The target is a bacterial L,D-TPase catalytic domain-containing protein.

Target sequence: MNPSTTVLPTSVVTAQKQVHSLLMNSGAGDAPFIIIDASDQKLYLFERNQLKLMFPVSTSAVGVGSAEGSNRTPLGLHRIAEKFGDGEPIGMIFKARQPTGKLAAIQTKPIKGDGDDVTTRIMWLQGMQPGVNEGKGVDSHARYIYIHGTPEEGLIGRPESHGCIRMNNTQVIELFNQVPVGTLVDIVT

Starting minibinder sequence: SALEYFLRKARSKIKPNDPNLIENLIRFLVTYRTALEAAEAGDPDADAALEALGFSEEEREELRRRQ

A model of the two together, with the target as the first chain:
């Protein structure tokens, strides 16, 4: 993918300007940030306000929303609050943010499996908009909304999750290695 | 810009050497940006949100003027 020649959706350009402005006005203008566009099922990594990487993702099959129990992918500004899995092999299955020692069978065909296994890396999101994606009943962190790897790689690019943002296992490692805790993540449509 | 004006006001409300300074500034800016956008749309709750954050009526009018 050649980021320098990619035409970005209007929603992504708008979010890029808004997030960069927040970073500039807080004194962190060079920090990397992420825009996730649920409408096109893509994640965009910006560094120094330039598109660096673009990855297909899978967000919720039932759409966007913050309500606890809705299985929807929450919109709005988040931060990466915690990261798990550094150094673990591709396909390592996690439970409660801990590696299990068991490797997933990775399905590259678009076949829906029985489970919602979290693999490889976890970036746990915290909402930054009280009453929208932070707080009682709508809290992305309390809902365990992650960016993470999946054994269902063949479904990436389609909205098939239960709220989290799923990524290809190799690509989630690539993203993980480039973003620190505190990285802003804006989820838009 | 209105954002820069209120960045200075938000910083004045955060204690020096706050270990979470950048995060807290971003949270303040996001909250006020959301309230400003709602106020432009005519939502009466937006002005109250800015007031609860400690912005005076003059500051809220200045924010609207600088936008």
């Amino acid at each position: 993918m050649n980021p320098s020649t990619t035409v970005l959706p209007t929603s992504v350009v708008t979010a890029q300007k808004q997030v960069h402005s927040l970073l500039m006005n807080s004194g962190a203008g060079d920090a990397p940030f992420i825009i996730i566009d649920a409408s096109d099922q893509k994640l965009y990594l910006f560094e120094r306000n330039q598109l660096k990487l673009m990855f297909p993702v899978s967000t919720s099959a039932v759409g966007v929303g913050s309500a606890e129990g809705s299985n929807r992918t929450p919109l709005g500004l988040h931060r990466i609050a915690e990261k798990f899995g550094d150094g673990e092999p591709i396909g390592m299955i996690f439970k409660a943010r801990q590696p299990t020692g068991k490797l997933a069978a990775i399905q590259t065909k678009p076949i829906k499996g029985d489970g919602d296994d979290v693999t490889t890396r976890i970036m746990w999101l915290q909402g930054m908009q009280p009453g929208v994606n932070e707080g009682k009943g709508v809290d992305s962190h309390a809902r365990y909304i992650y960016i993470h790897g999946t054994p269902e790689e063949g479904l990436i690019g389609r909205p098939e999750s239960h709220g989290c943002i799923r990524m290809n296992n190799t690509q989630v490692i690539e993203l993980f290695n480039q973003v620190p805790v505190g990285t802003l993540v804006d989820i838009v449509t | 810009s209105a954002l820069e004006y209120f960045l200075r006001k938000a910083r004045s409300k955060i204690k020096p050497n706050d270990p979470n300074l950048i995060e807290n500034l971003i949270r303040f800016l996001v909250t006020y940006r959301t309230a400003l956008e709602a106020a432009e749309a005519g939502d009466p709750d937006a002005d109250a949100a800015l007031e609860a954050l400690g912005f005076s009526e003059e500051e809220r009018e200045e924010l609207r003027r600088r936008q």

All structures and binding outcomes described here are computed, and none has been measured.

The first candidate brings p.Glu23Asp, p.Val30Ala and p.Ala35Thr to the binder's second helix. The starting design has no reliable placement on the target, so the old residues have no known partners. The candidate ranks worse and is equally unplaced, leaving the start as the running best.

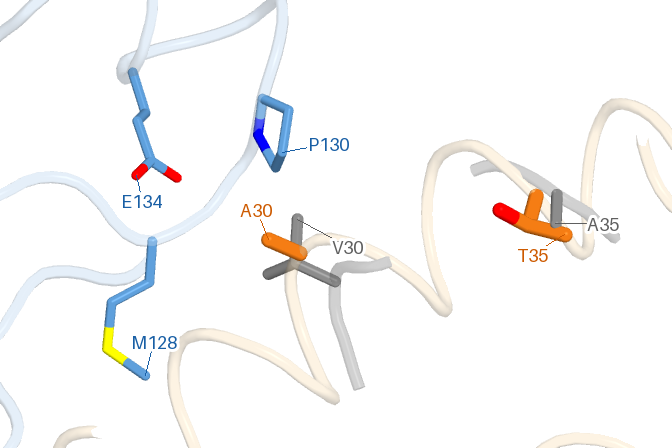
Mutations p.Val30Ala and p.Ala35Thr near target Met128, Pro130 and Glu134, with the old binder overlaid on the new pose (old side chains gray, new ones orange, target residues blue). Throughout, dashed lines are the polar contacts of just the one model drawn; some don't hold up in repeat predictions, and the text doesn't count them.

In the first helix, p.Arg11Met replaces a positive side chain with a hydrophobic one. Computed binding goes down, and there is no trustworthy pose to explain why.

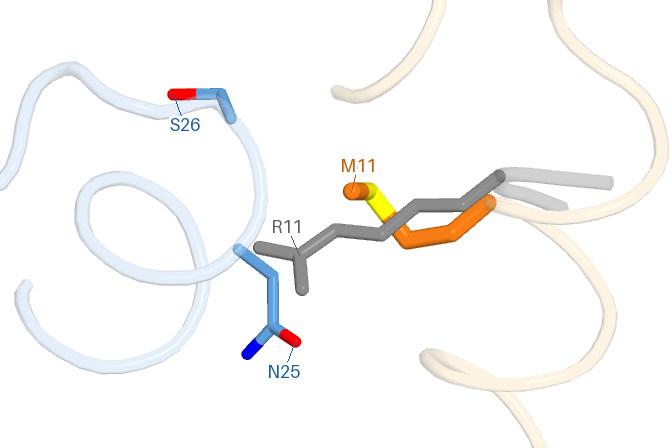
Mutation p.Arg11Met near target Asn25 and Ser26, with the old binder overlaid on the new pose.

Next, p.Glu23Gln removes a negative charge while keeping the side chain's size. It is predicted to be harmful, and the binding mode stays unresolved.

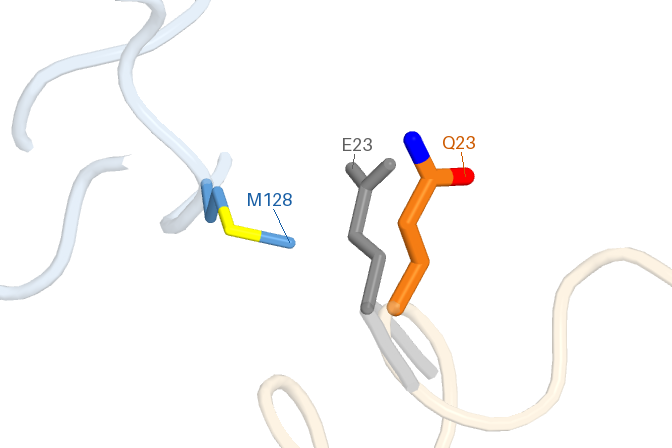
Mutation p.Glu23Gln near target Met128, with the old binder overlaid on the new pose.

A charge reversal in the first helix, p.Glu4Lys, is paired with the shortening p.Glu23Asp. This candidate ranks worse than the start and also fails to dock convincingly.

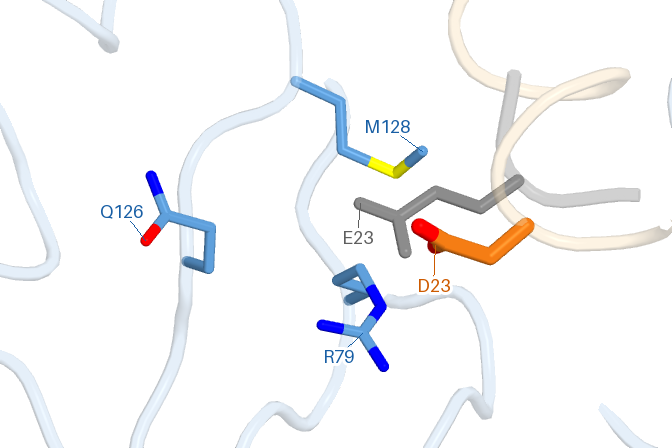
Mutation p.Glu23Asp with target Arg79, Gln126 and Met128.

Together, p.Leu7Asn, p.Glu23Asp and p.Arg27Thr put shorter polar side chains on both helices. Computed binding falls, with no dependable contacts to single out a cause.

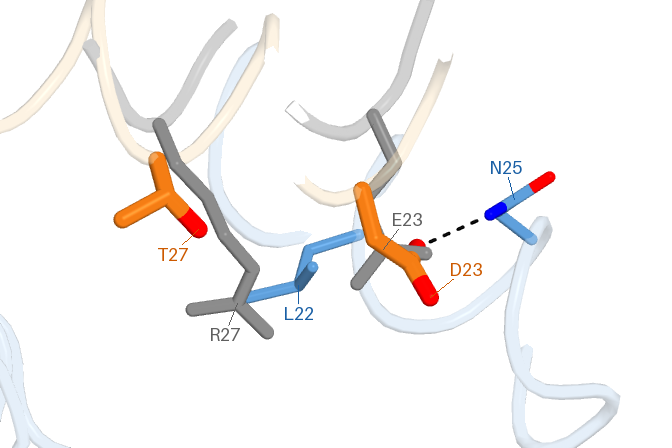
Mutations p.Arg27Thr and p.Glu23Asp near target Leu22 and Asn25, with the old binder overlaid on the new pose.

On its own, p.Arg27Ala cuts a long, charged side chain back to a methyl group. The prediction is that this is damaging, though the binder's position remains uncertain.

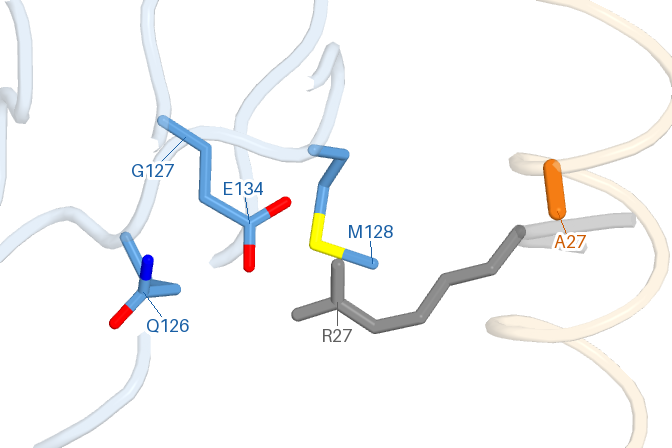
Mutation p.Arg27Ala with target Gln126, Gly127, Met128 and Glu134.

With p.Arg11Ile, the first helix receives a branched hydrophobic residue. It ranks worse and settles on no clear site. Since methionine fares similarly, the arginine's charge or hydrogen bonding may matter.

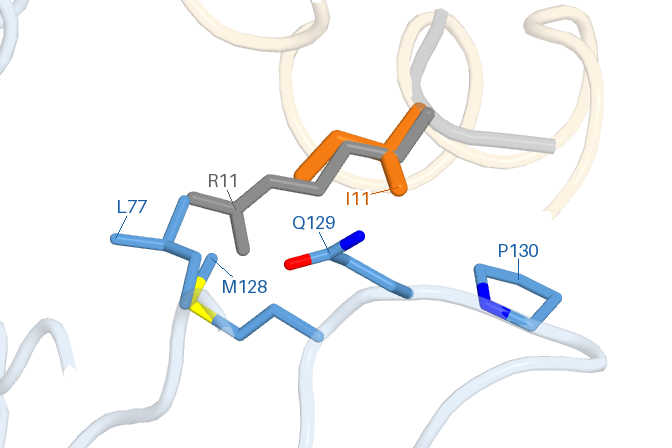
Mutation p.Arg11Ile near target Leu77, Met128, Gln129 and Pro130, with the old binder overlaid on the new pose.

The mutation p.Arg27Lys keeps the positive charge but gives up the guanidinium group. Computed binding goes down. No reliable pose emerges, but the result hints that charge alone cannot stand in for arginine.

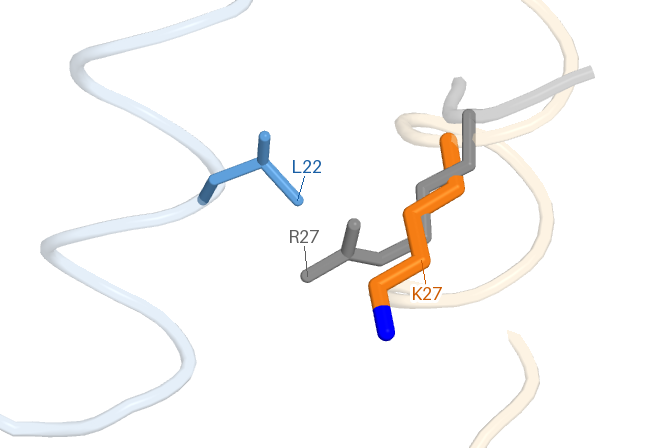
Mutation p.Arg27Lys near target Leu22, with the old binder overlaid on the new pose.

Two acids enter the second helix through p.Ile26Glu and p.Thr34Asp. The pair is predicted to be harmful, for reasons the uncertain structure cannot reveal.

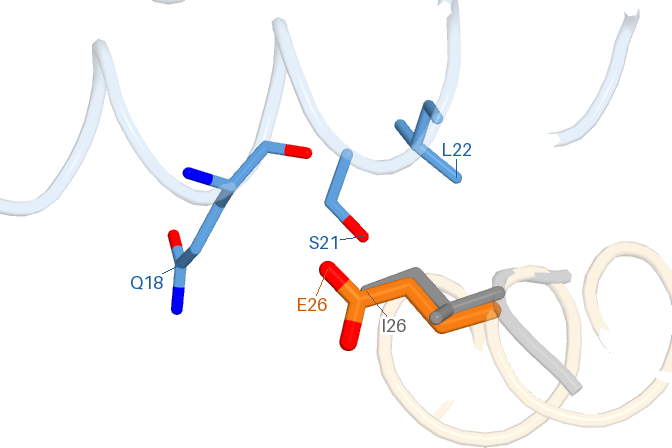
Mutation p.Ile26Glu near target Gln18, Ser21 and Leu22, with the old binder overlaid on the new pose.

Near the beginning of the second helix, p.Leu21Tyr swaps an aliphatic residue with no established partner for an aromatic one. The candidate ranks better and becomes the running best. The binder now has a credible pose, yet its Tyr21 only grazes target Ser26. That contact hardly explains the gain, so the tyrosine may act indirectly, perhaps by steadying the helix.

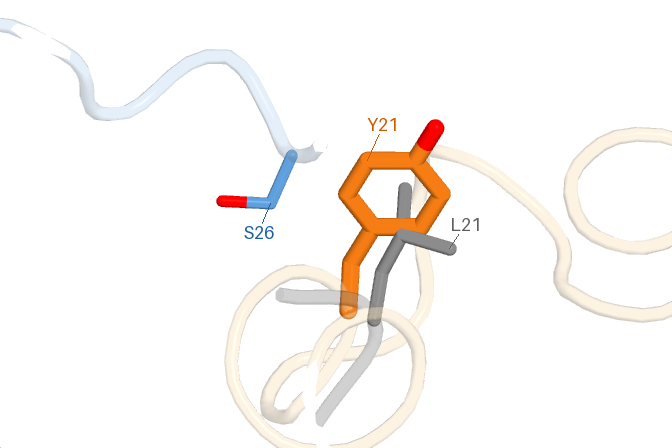
Mutation p.Leu21Tyr with target Ser26.

On this background, p.Leu7Phe and p.Leu29Phe enlarge two leucines that both rest against target Asn25. The modelled interface deteriorates, and the pose is no longer dependable. Two rings may crowd this small polar residue, although either mutation could be responsible.

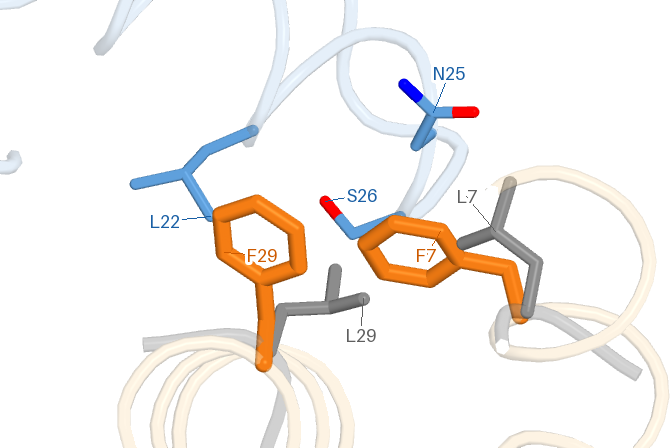
Mutations p.Leu7Phe and p.Leu29Phe with target Leu22, Asn25 and Ser26.

The mutations p.Ile22Thr and p.Val30Ala shrink residues that lie against target Ser26 and Leu22, respectively. They are predicted to be tolerated, ranking about level with the running best, which stays in place. The binder shifts: its Thr22 still meets target Ser26, while its Ala30 now touches target Gln129. Binder Leu3 gains target Gln18 and Ser21, and binder Leu7 also reaches that serine. These gains may offset the loss of binder Arg11's hydrogen bond to the target Asn25 backbone, and of packing by binder Glu23 and Ile26 on target Arg79 and Ser26, respectively.

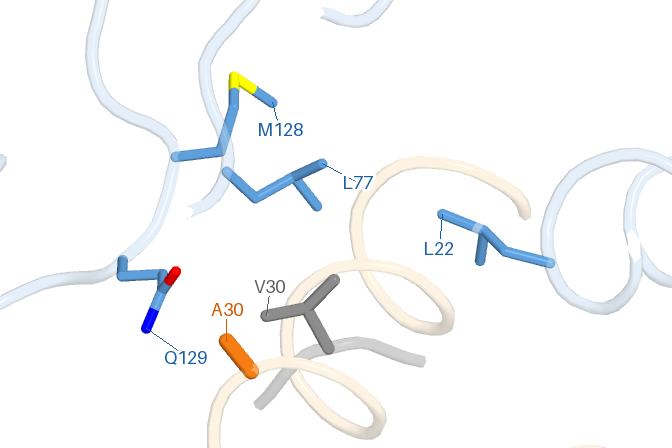
Mutation p.Val30Ala with target Leu22, Leu77, Met128 and Gln129.

Another candidate combines p.Asn24Gln, p.Leu25Ile and p.Thr34Ser. Of the old residues, only Leu25 has a steady partner, target Ser26. Computed binding goes up, and all three are carried forward. Binder Ile25 keeps that contact, Gln24 and Ser34 make no lasting ones, and binder Leu29 now also reaches target Leu22. A subtly better seating of the helix is plausible, but no single mutation can be credited.

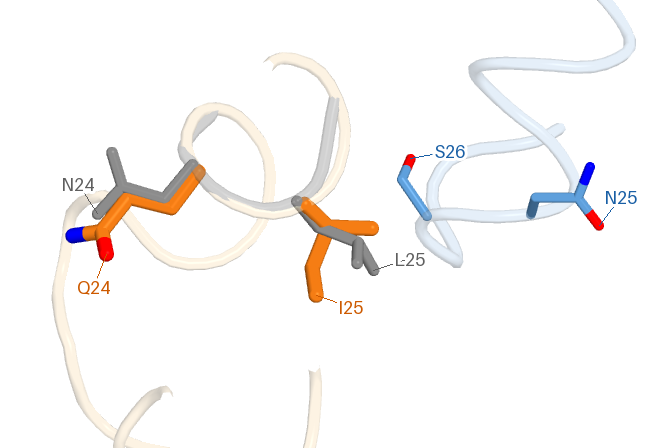
Mutations p.Leu25Ile and p.Asn24Gln with target Asn25 and Ser26.

The reversion p.Ile25Leu, at the contact with target Ser26, comes with p.Arg27Gln. In the running best, binder Arg27 hydrogen-bonds to target Gln126, lies against target Met128 and forms a salt bridge with target Glu134. The modelled interface deteriorates sharply, and the binder loses its defined position. Glutamine cannot form the salt bridge, a likely cause given the earlier substitutions of this arginine, though the reversion may contribute.

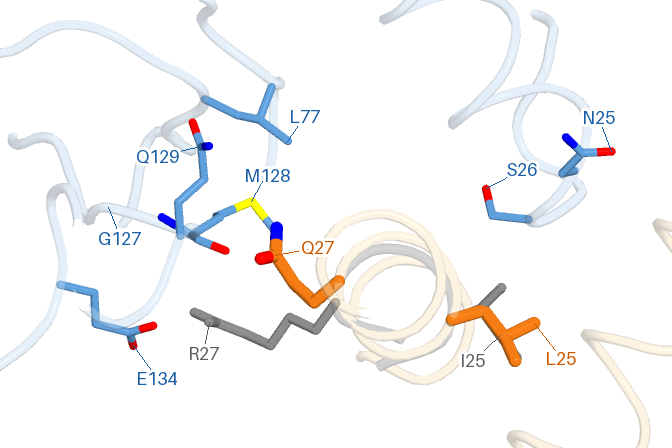
Mutations p.Arg27Gln and p.Ile25Leu near target Asn25, Ser26, Leu77, Gly127, Met128, Gln129 and Glu134, with the variant overlaid on the earlier design's pose.

Next, p.Leu3Val joins p.Ile22Thr and p.Val30Ala. Binder Leu3 brushes target Asn25, Ile22 sits against target Ser26 and Ala28, and Val30 covers target Leu22. The combination is predicted to be severely damaging and yields no convincing pose. The earlier shift with Thr22 and Ala30 brought Leu3 into play, so shortening it may remove that compensation. However, the background has changed too.

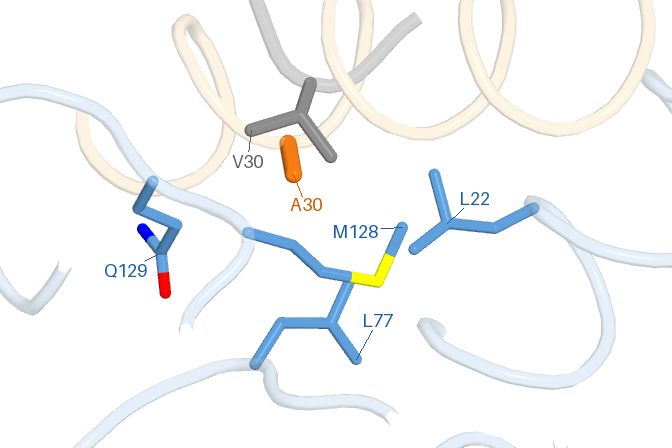
Mutation p.Val30Ala with target Leu22, Leu77, Met128 and Gln129.

Tested alone, p.Glu23Asp shortens a glutamate that both packs against target Arg79 and forms a salt bridge with it. The candidate ranks worse. Binder Asp23 keeps the bridge but loses the packing, while binder Val30 gains target Gln129. The shorter acid may fit less well, and aspartate is also less favorable in helices. Keeping the charge pair is evidently not enough in these models.

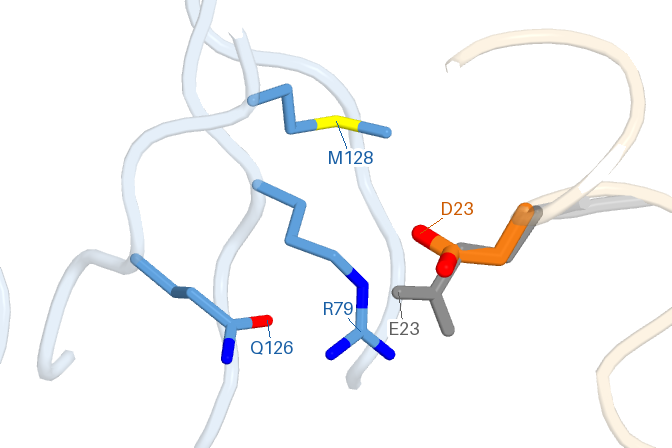
Mutation p.Glu23Asp with target Arg79, Gln126 and Met128.

The mutations p.Glu23Gln and p.Arg27Met neutralize the binder's partners for target Arg79 and Glu134, the arginine also touching target Gln126 and Met128. Computed binding drops steeply, and the pose becomes unreliable. Neither new residue can form a salt bridge, which may explain the drop, but their shares cannot be separated.

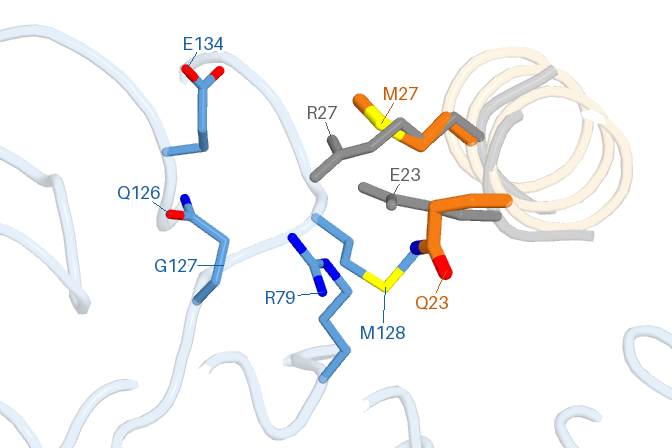
Mutations p.Glu23Gln and p.Arg27Met with target Arg79, Gln126, Gly127, Met128 and Glu134.

With p.Glu23Gly, the side chain paired with target Arg79 disappears, while p.Leu29Glu puts an acid where leucine lies against target Leu22 and Asn25. The modelled interface improves greatly, making this the running best. Binder Glu29 keeps both contacts and adds a hydrogen bond to target Asn25. Binder Gly23 only skims target Met128, and binder Asn20 takes over target Arg79 through packing and a hydrogen bond. Binder Ile26 gains target Leu22, while binder Arg27 loses its bond to target Gln126. Glycine may let the helix settle closer, and glutamate may suit a partly polar patch, but neither mutation is tested alone.

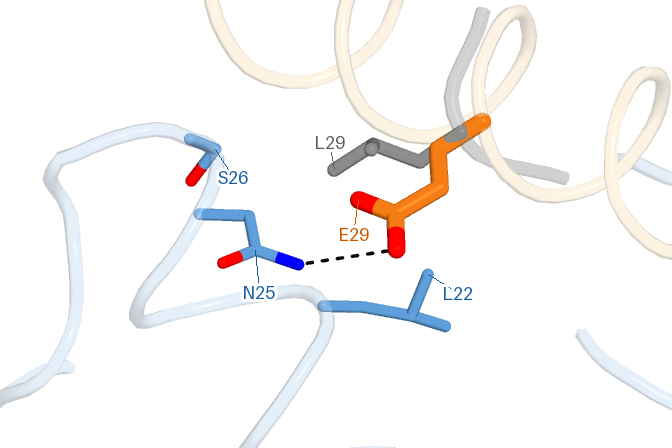
Mutation p.Leu29Glu with target Leu22, Asn25 and Ser26.

That candidate is the best overall, ranking far better than the start with a confidently predicted interface. It carries p.Leu21Tyr, p.Glu23Gly, p.Asn24Gln, p.Leu25Ile, p.Leu29Glu and p.Thr34Ser.

Final sequence: SALEYFLRKARSKIKPNDPNYIGQIIRFEVTYRSALEAAEAGDPDADAALEALGFSEEEREELRRRQ

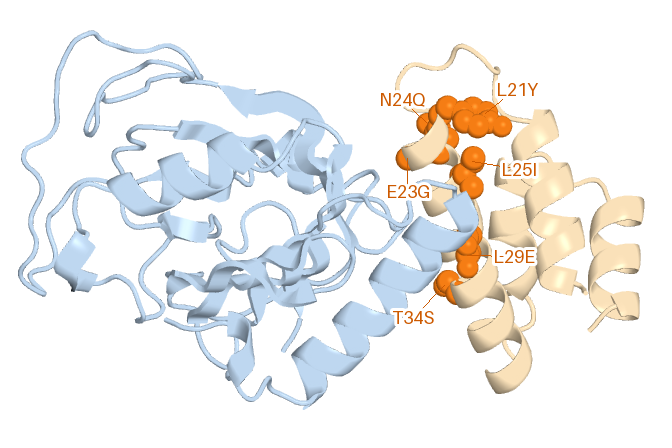
The final complex, with the target pale blue, the binder pale orange and side chains that differ from the start as orange spheres.

On this target, the predictions favor a helix with a hydrophobic center and polar edges. Binder Ile26 sits centrally against target Leu22, Ser26, Met128 and Leu184. Branched aliphatic residues surround it, with Ile22 and Ile25 on target Ser26 and Val30 on target Leu22 and Gln129. Binder position 27 appears to need arginine, which lies along target Met128 and Pro130 and pairs with target Glu134; every candidate replacing it ranks worse. Target Asn25 takes packing from binder Leu7, a hydrogen bond from binder Glu29 and another, to its backbone, from binder Arg11. Target Arg79 can be served by neutral Asn20 from the binder's loop.

The predictions also favor keeping binder Tyr21, despite its minimal contact, and keeping Gly23 and Glu29 as a pair. On the binder, they argue against aspartate or glutamine at 23, hydrophobic replacements at 11, phenylalanines at both 7 and 29, and shrinking positions 3, 22 and 30 together.